# Nanobody mutations against a Rhodoferax response regulator

The target is a response regulator from unclassified Rhodoferax, possibly a single domain of it.

Target sequence: MTLKVLIVDDSELIRASLASLLEPIQSIAVHTAATLAQALESVRRGLATLLILDVHLPDGNAIQSIRTLKQLAPGMQIAMFTNDVNEFNRKKSLGAGADWFFDKSTEFEDLLDVVRKQAALSSTIPT

Starting nanobody, numbered sequentially along the chain: QVQLQESGGGLVQAGGSLRLSCAASGNLSDILALGWYRQAPGKEREFVAAILQSGKQMYADSVKGRFTISRDNAKNTVYLQMNSLKPEDTAVYYCASDDDDYWGQGTQVTVSS

Predicted starting complex, target first:
């Protein structure tokens, strides 16, 4: 099973950088969105099983849309990936259904580790 | 909030090398990444390379092994060392930050066969 990753960030450099690191991972498909509206459309079209989601997007605060995103794709996992790291945003994101909350400046490698693990889990190995 | 100034472009023969510089100024405390894009005539701009504040480097597949991105934090400058240049590397090279509000004027790189 291919892990479908949707990268949602308004920075073209961040989207391109993450895509360049993720696309070589075996059994992965990478899509991007620059806005919350684009992210919602992509999720509705079934393009994501793992969502990498920035908090601050041009068209709104993504924390307020986590419940809607989970309702559109109930099995989809959400990793918040943001510069706006504080206890309020962390608690609110995780409480709304996010699976992880990562600091862009210090936890970039932790995010990559999650993606690698989820891609490996999507590949069923018969035993 | 951030100002970027590219330099170092020029004309070079295939197989040659160039080093591009991007001097950054302004409020750099919130900048996670600096990097390079390029745009050839009649094509969309494409990602070339980026470097995080941590020093982690990222490259497009088309330049891996030939280009090296680095940064000098004391000078707030990012460098792109371009080796083994090919005619298809001909483009205007733009420096950008992870805040895409600002792009420099670009620097022309022309690789002759």
């Amino acid at each position: 099973m291919t892990l479908k990753v949707l990268i949602v960030d308004d920075s073209e450099l961040i989207r391109a950088s993450l895509a360049s690191l993720l696309e070589p991972i075996q059994s992965i498909a990478v899509h991007t969105a620059a806005t919350l509206a684009q992210a919602l459309e992509s999720v509705r079209r079934g393009l994501a099983t793992l969502l990498i989601l920035d908090v601050h997007l041009p068209d709104g605060n993504a924390i307020q849309s986590i419940r809607t995103l989970k309702q559109l794709a109930p099995g989809m996992q959400i990793a918040m990936f943001t510069n706006d790291v504080n206890e309020f945003n962390r608690k609110k994101s995780l409480g709304a259904g996010a699976d992880w909350f990562f600091d862009k400046s210090t936890e970039f490698e932790d995010l990559l580790d999650v993606v690698r693990k989820q891609a490996a889990l999507s590949s069923t190995i018969p035993t | 909030q951030v100002q970027l100034q590219e330099s170092g472009g020029g004309l070079v023969q295939a197989g040659g090398s160039l080093r591009l510089s991007c001097a950054a100024s302004g409020n750099l405390s919130d900048i996670l990444a600096l990097g390079w894009y390029r745009q050839a005539p009649g094509k969309e701009r494409e990602f070339v390379a980026a470097i995080l504040q941590s020093g982690k480097q990222m490259y497009a597949d088309s330049v891996k092994g030939r280009f090296t991105i680095s940064r000098d934090n004391a000078k707030n400058t990012v460098y792109l060392q371009m080796n083994s240049l090919k005619p298809e590397d001909t483009a205007v090279y733009y420096c950008a930050s992870d805040d895409d509000d600002y792009w420099g004027q670009g620097t022309q790189v022309t690789v002759s066969s």

All structures and outcomes here come from computation, not from experiment.

## Contacts across the three CDR loops

Which better describes the nanobody with p.Asp100Leu in CDR3: a stronger binder than the baseline, our starting sequence, or a weaker one?

Prediction: A weaker one. Asp100 lies against target Ser11 and Glu12 and hydrogen-bonds to the Glu12 backbone. Leucine removes a clash of negative charges, but the complex becomes uncertain, so this edge may prefer a polar side chain.

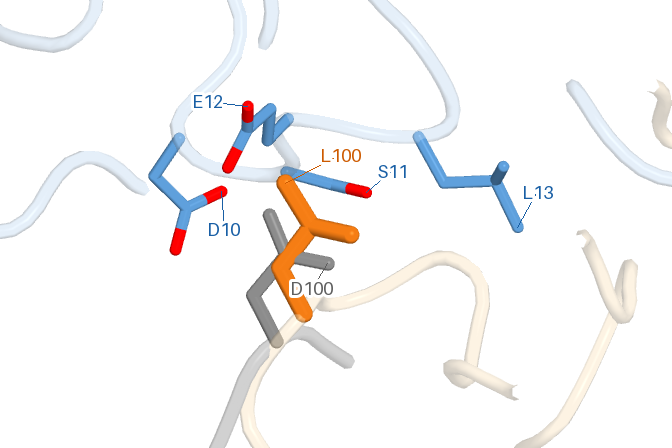
p.Asp100Leu on the earlier pose near target Ser11 and Glu12, with the old side chain gray, the new orange and target residues blue. In every panel, a dashed line is a polar contact in that particular model; the description keeps to bonds found in a majority of the models.

Does p.Leu32Tyr in CDR1 gain or lose affinity?

Prediction: It loses affinity. Leu32 rests on target Lys104 and Ser105, whereas the tyrosine design finds no reliable placement. The ring may be too bulky for this loop.

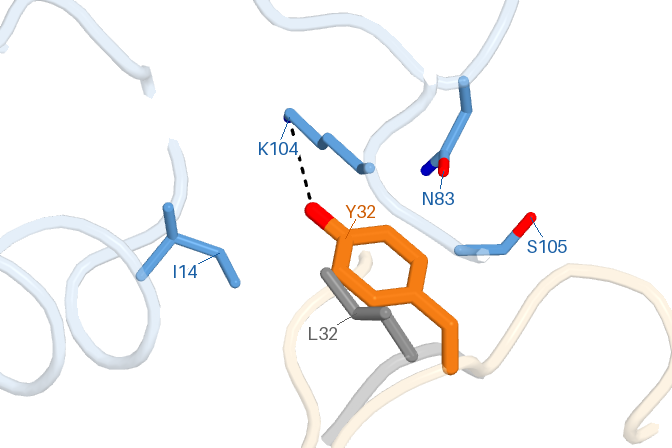
p.Leu32Tyr near target Lys104 and Ser105.

How is binding affected by p.Lys56Phe in CDR2?

Prediction: Positively, and this becomes the baseline. Lys56 touches target Leu21 and forms a salt bridge with Glu109. Phenylalanine gives up the bridge, keeps both neighbors and adds target Phe108 and Leu112. Covering that hydrophobic patch appears to be worth more than the charge pair.

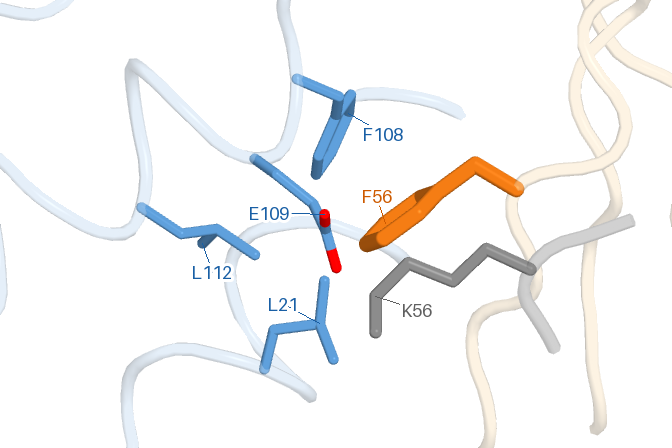
p.Lys56Phe with target Leu21, Phe108, Glu109 and Leu112.

Should p.Met58Trp, p.Asp98Tyr and p.Asp100Thr go into affinity maturation together?

Prediction: No; they seem to undermine binding severely. No dependable pose remains. At stake are Met58's packing on target Ser17, Leu21 and Phe108, Asp98's contacts with target Ser11 and Ile14, and Asp100's hydrogen bond. The two large rings may crowd the interface, but we cannot single out a cause.

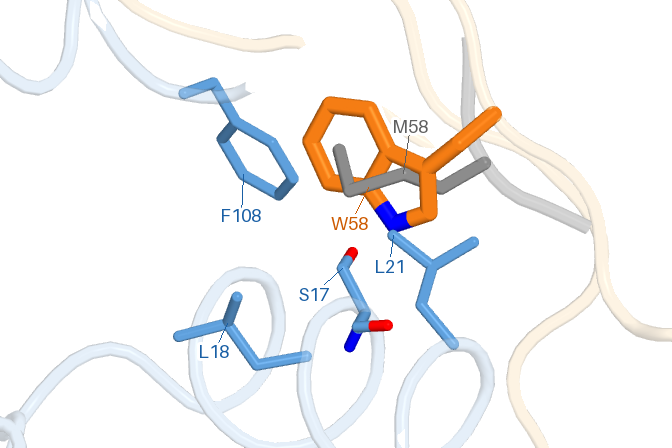
p.Met58Trp near target Ser17, Leu21 and Phe108.

Is the p.Leu52Ser design stronger or weaker than the baseline?

Prediction: Weaker. Serine still touches target Phe108, and binder Ser54 gains target Thr106, but binder Phe56 loses target Leu112. Serine may offer too little nonpolar surface here.

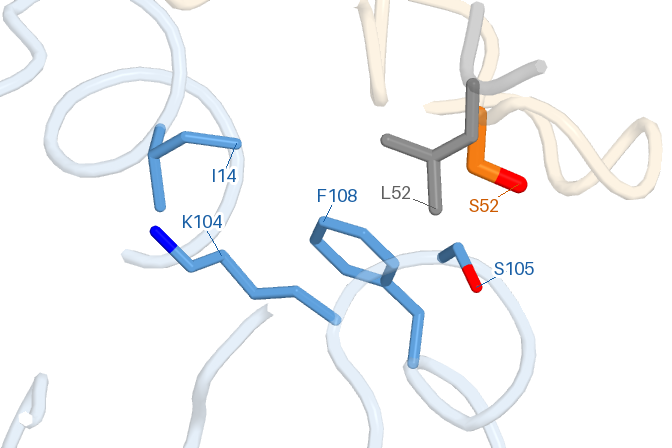
p.Leu52Ser near target Lys104, Ser105 and Phe108.

## CDR1 and the surface around target Leu13

Do p.Ala33Leu, p.Leu34Val and p.Ser54Asn together gain or lose affinity?

Prediction: They gain affinity, and all three enter the baseline. Ala33 only grazes target Leu13 and Ile14, while leucine packs against both. Position 34 stays marginal to target Leu13, and position 54 loses its faint touch on target Ser105. Three other contacts lapse: binder Leu32, Ala50 and Phe56 with target Asn83, Leu13 and Phe108, respectively. Fuller hydrophobic packing at 33 is a plausible explanation, though no design isolates it.

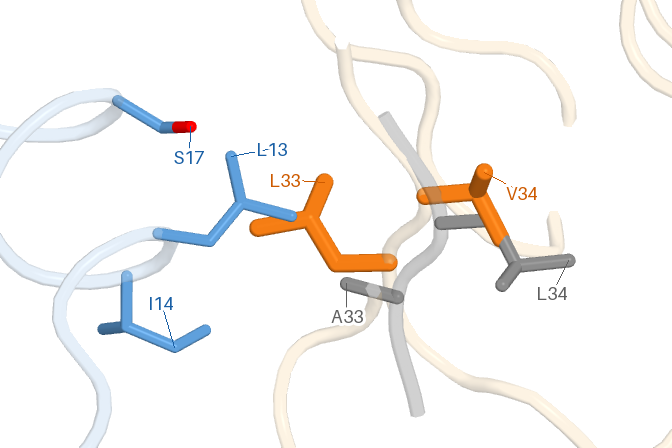
p.Ala33Leu and p.Leu34Val near target Leu13 and Ile14.

What do p.Leu32Ile, p.Ala50Lys and p.Phe56Ile do to binding?

Prediction: They weaken it greatly. The model cannot place this design with confidence. Lysine brings a long, charged chain where Ala50 just brushes target Leu13 and Ser17, the ring against target Leu21 is gone, and position 32 changes shape. Any of these could contribute.

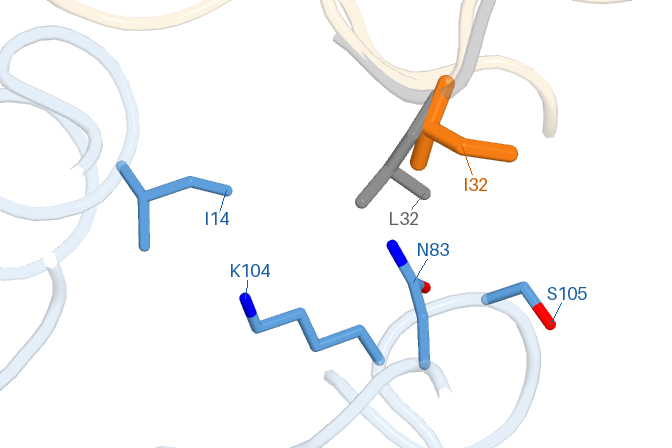
p.Leu32Ile on the earlier pose near target Asn83, Lys104 and Ser105.

Should p.Leu32Ile alone go forward?

Prediction: No; it seems to reduce binding. Isoleucine keeps target Lys104 and Ser105 and even adds Asn83, so the contacts do not explain the loss. As with tyrosine, leucine's shape may simply fit better. The smaller drop suggests that the other two mutations contribute to the preceding result.

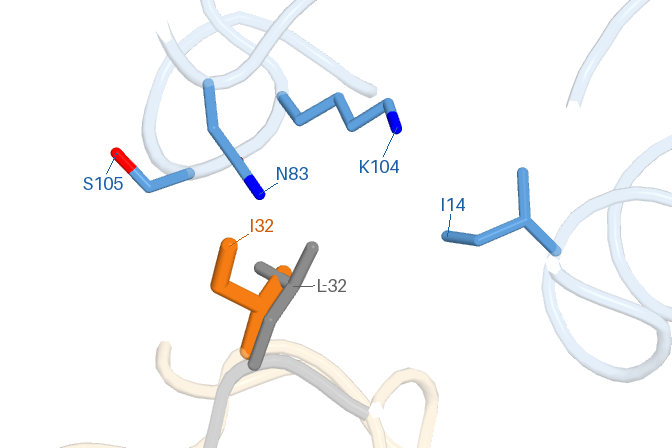
p.Leu32Ile with target Asn83, Lys104 and Ser105.

Is the design with p.Ala96Ile in CDR3 a stronger binder or a weaker one?

Prediction: Neither; it binds about equally, and the baseline stands. Isoleucine turns a glancing contact with target Leu13 into real packing, but binder Tyr37 loses its hydrogen bond to that residue's backbone. The two effects may cancel.

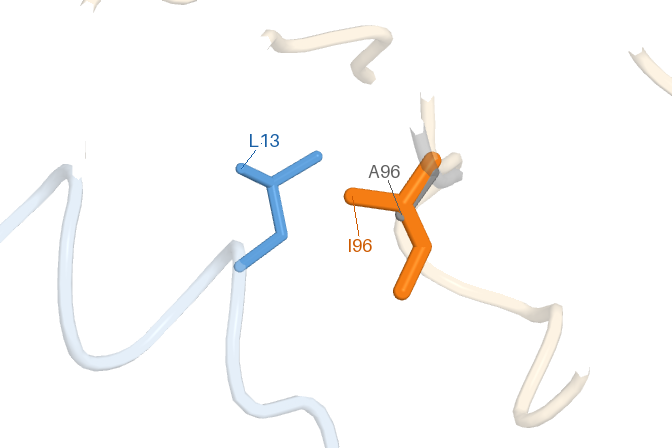
p.Ala96Ile beside target Leu13.

Is affinity gained or lost with p.Leu33Phe, p.Phe56Leu and p.Asp98Thr?

Prediction: Much is lost. The nanobody adopts a different pose. Phe33 still meets target Leu13 and Ile14, but Leu56 leaves Leu21 and merely skims Ser20. Thr98 trades target Ser11 and Ile14 for Asn83, with a hydrogen bond, and Lys104. These new contacts apparently fail to replace the old arrangement.

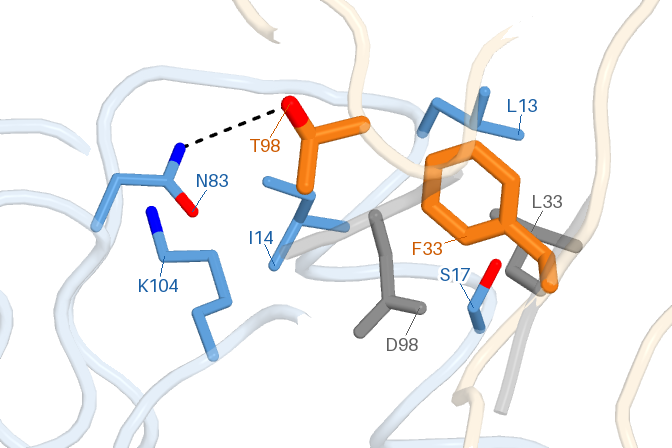
p.Leu33Phe and p.Asp98Thr near target Leu13, Ile14, Asn83 and Lys104, with the old binder laid onto the new pose.

## CDR2 and the patch around target Phe108

How does binding respond to p.Met58Leu?

Prediction: Very negatively. Met58 spans target Ser17, Leu21 and Phe108, and with leucine the docking becomes unreliable. Both side chains are hydrophobic, so methionine's unbranched, flexible reach is probably what matters.

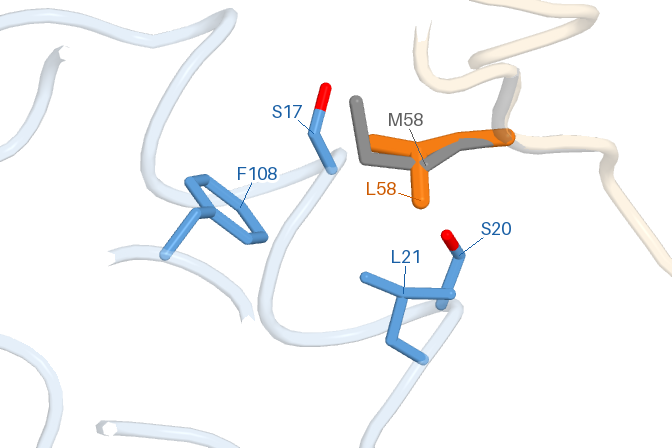
p.Met58Leu on the earlier pose near target Ser17, Leu21 and Phe108.

Should p.Leu52Ile, p.Phe56Leu and p.Ala96Ile be adopted together?

Prediction: No; they seem to weaken binding. Ile52 keeps target Phe108, Leu56 keeps target Leu21, and Ile96 packs against target Leu13. However, binder Leu32 loses target Ser105, Phe47 loses target Ser17, and Tyr37 again loses its bond to the Leu13 backbone. Since p.Ala96Ile alone is about neutral, suspicion falls on the CDR2 pair.

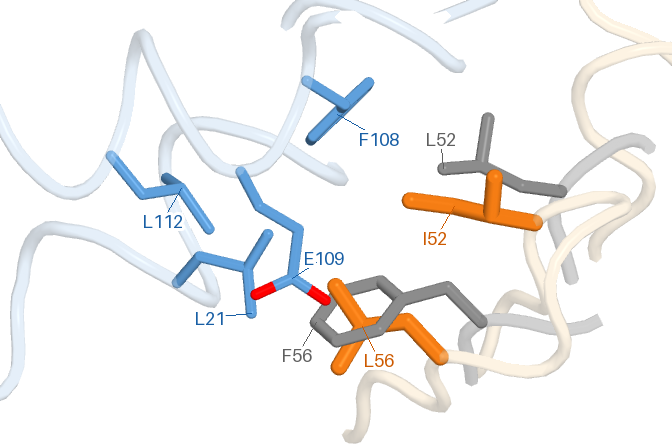
p.Phe56Leu and p.Leu52Ile near target Leu21 and Phe108.

Does p.Leu52Thr make a stronger binder or a weaker one?

Prediction: A stronger one, and it is the new baseline. Threonine retains target Phe108, and binder Phe56 regains its own contact with that ring. A compact side chain may leave room for Phe56 while keeping a methyl group that serine lacks.

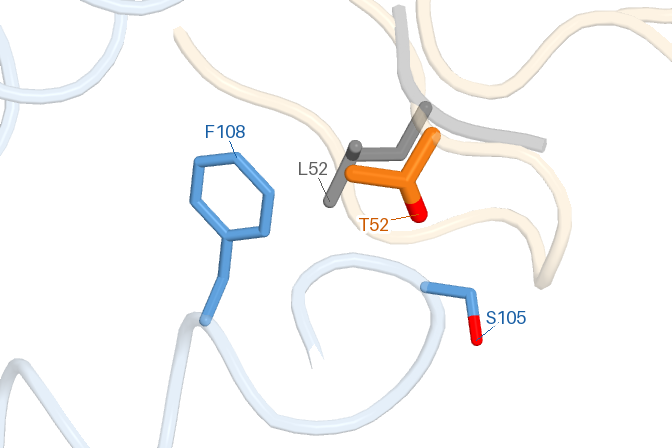
p.Leu52Thr near target Ser105 and Phe108.

Does p.Met58Tyr gain or lose affinity?

Prediction: It loses a great deal. Methionine's fit among target Ser17, Leu21 and Phe108 gives way to an uncertain complex. A rigid ring seems no better suited than leucine, consistent with the earlier design containing tryptophan.

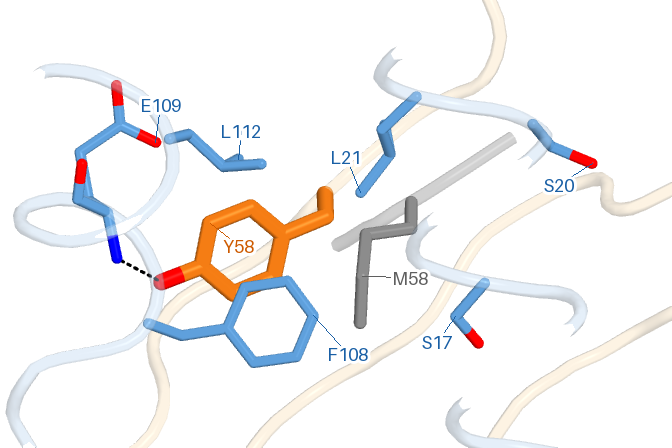
p.Met58Tyr near target Ser17, Leu21 and Phe108.

How is binding affected by p.Phe56Val?

Prediction: Very negatively. Phe56 covers target Leu21, Phe108 and Glu109, but valine reaches only Glu109. It is probably too short to bridge the hydrophobic pair.

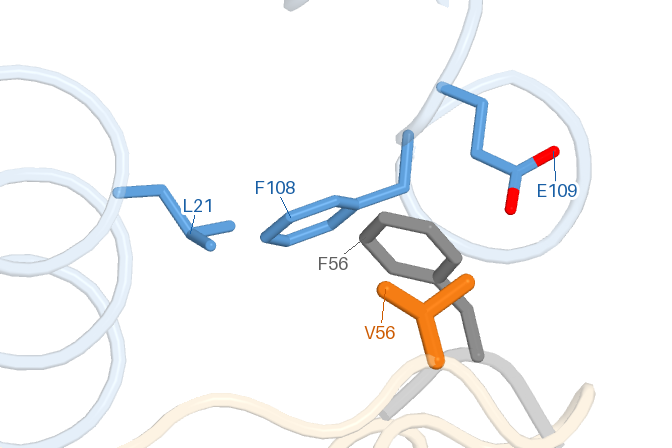
p.Phe56Val with target Leu21, Phe108 and Glu109.

## Side chains facing target Leu13, Phe108 and Ser11

Should p.Gly35Ile in CDR1 go into affinity maturation?

Prediction: No; it seems to damage binding badly. Gly35 makes only slight contact with target Leu13, and isoleucine leaves no credible pose. Having no side chain, glycine may provide the space that Leu13 needs.

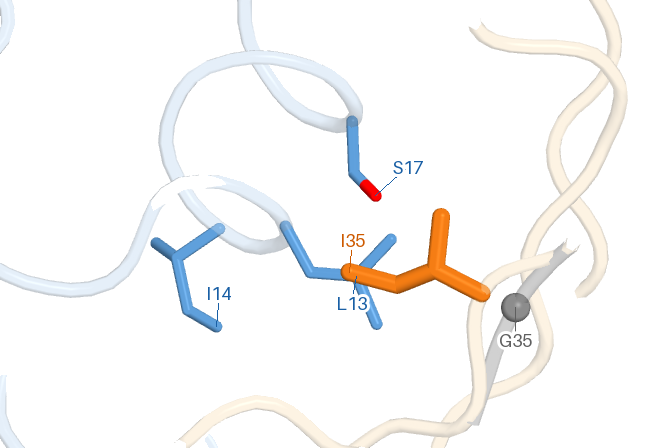
p.Gly35Ile on the earlier pose near target Leu13, Ile14 and Ser17.

Is the p.Thr52Tyr design stronger or weaker than the baseline?

Prediction: Far weaker. Tyrosine keeps target Phe108 and adds Lys104, so the contacts alone do not account for the drop. Its bulk may disturb a site that suits a compact residue.

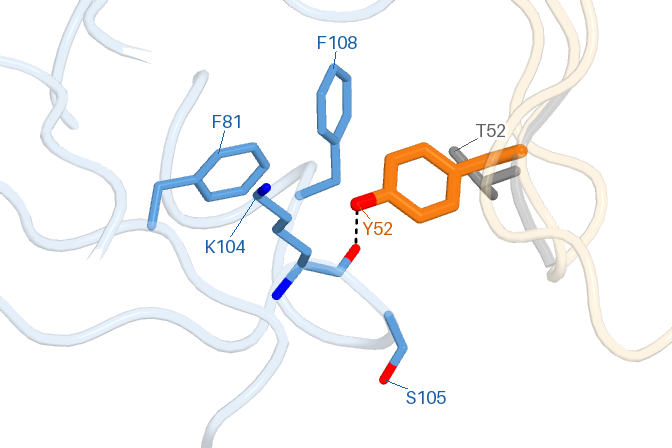
p.Thr52Tyr with target Lys104 and Phe108.

Does p.Asp98Glu gain or lose affinity?

Prediction: Neither; affinity is about conserved, and the baseline keeps Asp98. Glutamate likewise packs against target Ile14 and hydrogen-bonds to Ser11. That bond uses the binder's backbone, which may explain why extra side-chain length matters little.

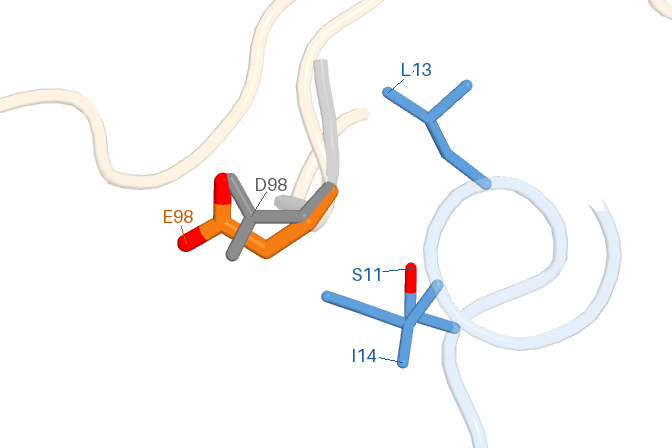
p.Asp98Glu with target Ser11 and Ile14.

## What the target wants from a binder

The best design carries p.Ala33Leu, p.Leu34Val, p.Leu52Thr, p.Ser54Asn and p.Lys56Phe. It is predicted to bind far better than the start, with moderate confidence in the modelled interface.

Final sequence: QVQLQESGGGLVQAGGSLRLSCAASGNLSDILLVGWYRQAPGKEREFVAAITQNGFQMYADSVKGRFTISRDNAKNTVYLQMNSLKPEDTAVYYCASDDDDYWGQGTQVTVSS

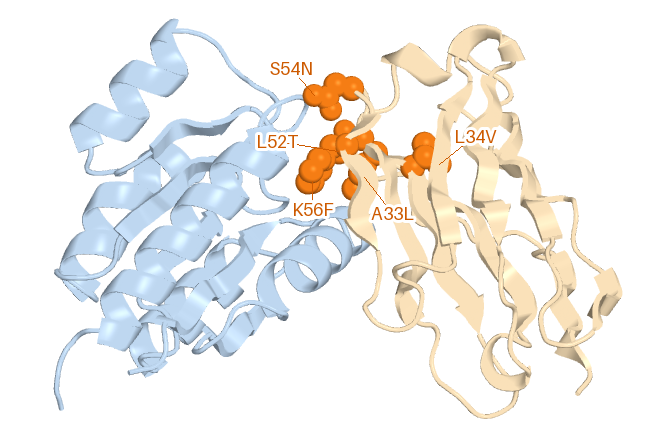
The final complex, with the target pale blue, the binder pale orange and side chains that differ from the start as orange spheres.

The predictions favor closely fitted cover of two hydrophobic areas. At target Leu21 and Phe108, they favor an aromatic Phe56 and a flexible Met58, with a compact Thr52 beside Phe108. At target Leu13 and Ile14, they favor Leu33, although it arrives with two other mutations. Framework Tyr37 and Phe47, never varied here, also hold target Leu13.

At the edges, the predictions favor Leu32 against target Lys104 and Ser105, accept either acidic residue at binder position 98, and prefer aspartate to leucine at 100, even though Asp100 is not among the final design's main contacts.

They argue against bulk at binder positions 35 and 52, serine at 52, a short side chain at 56, leucine or a ring at 58, and isoleucine or tyrosine at 32. For this target, the right shape appears to count for more than an added contact.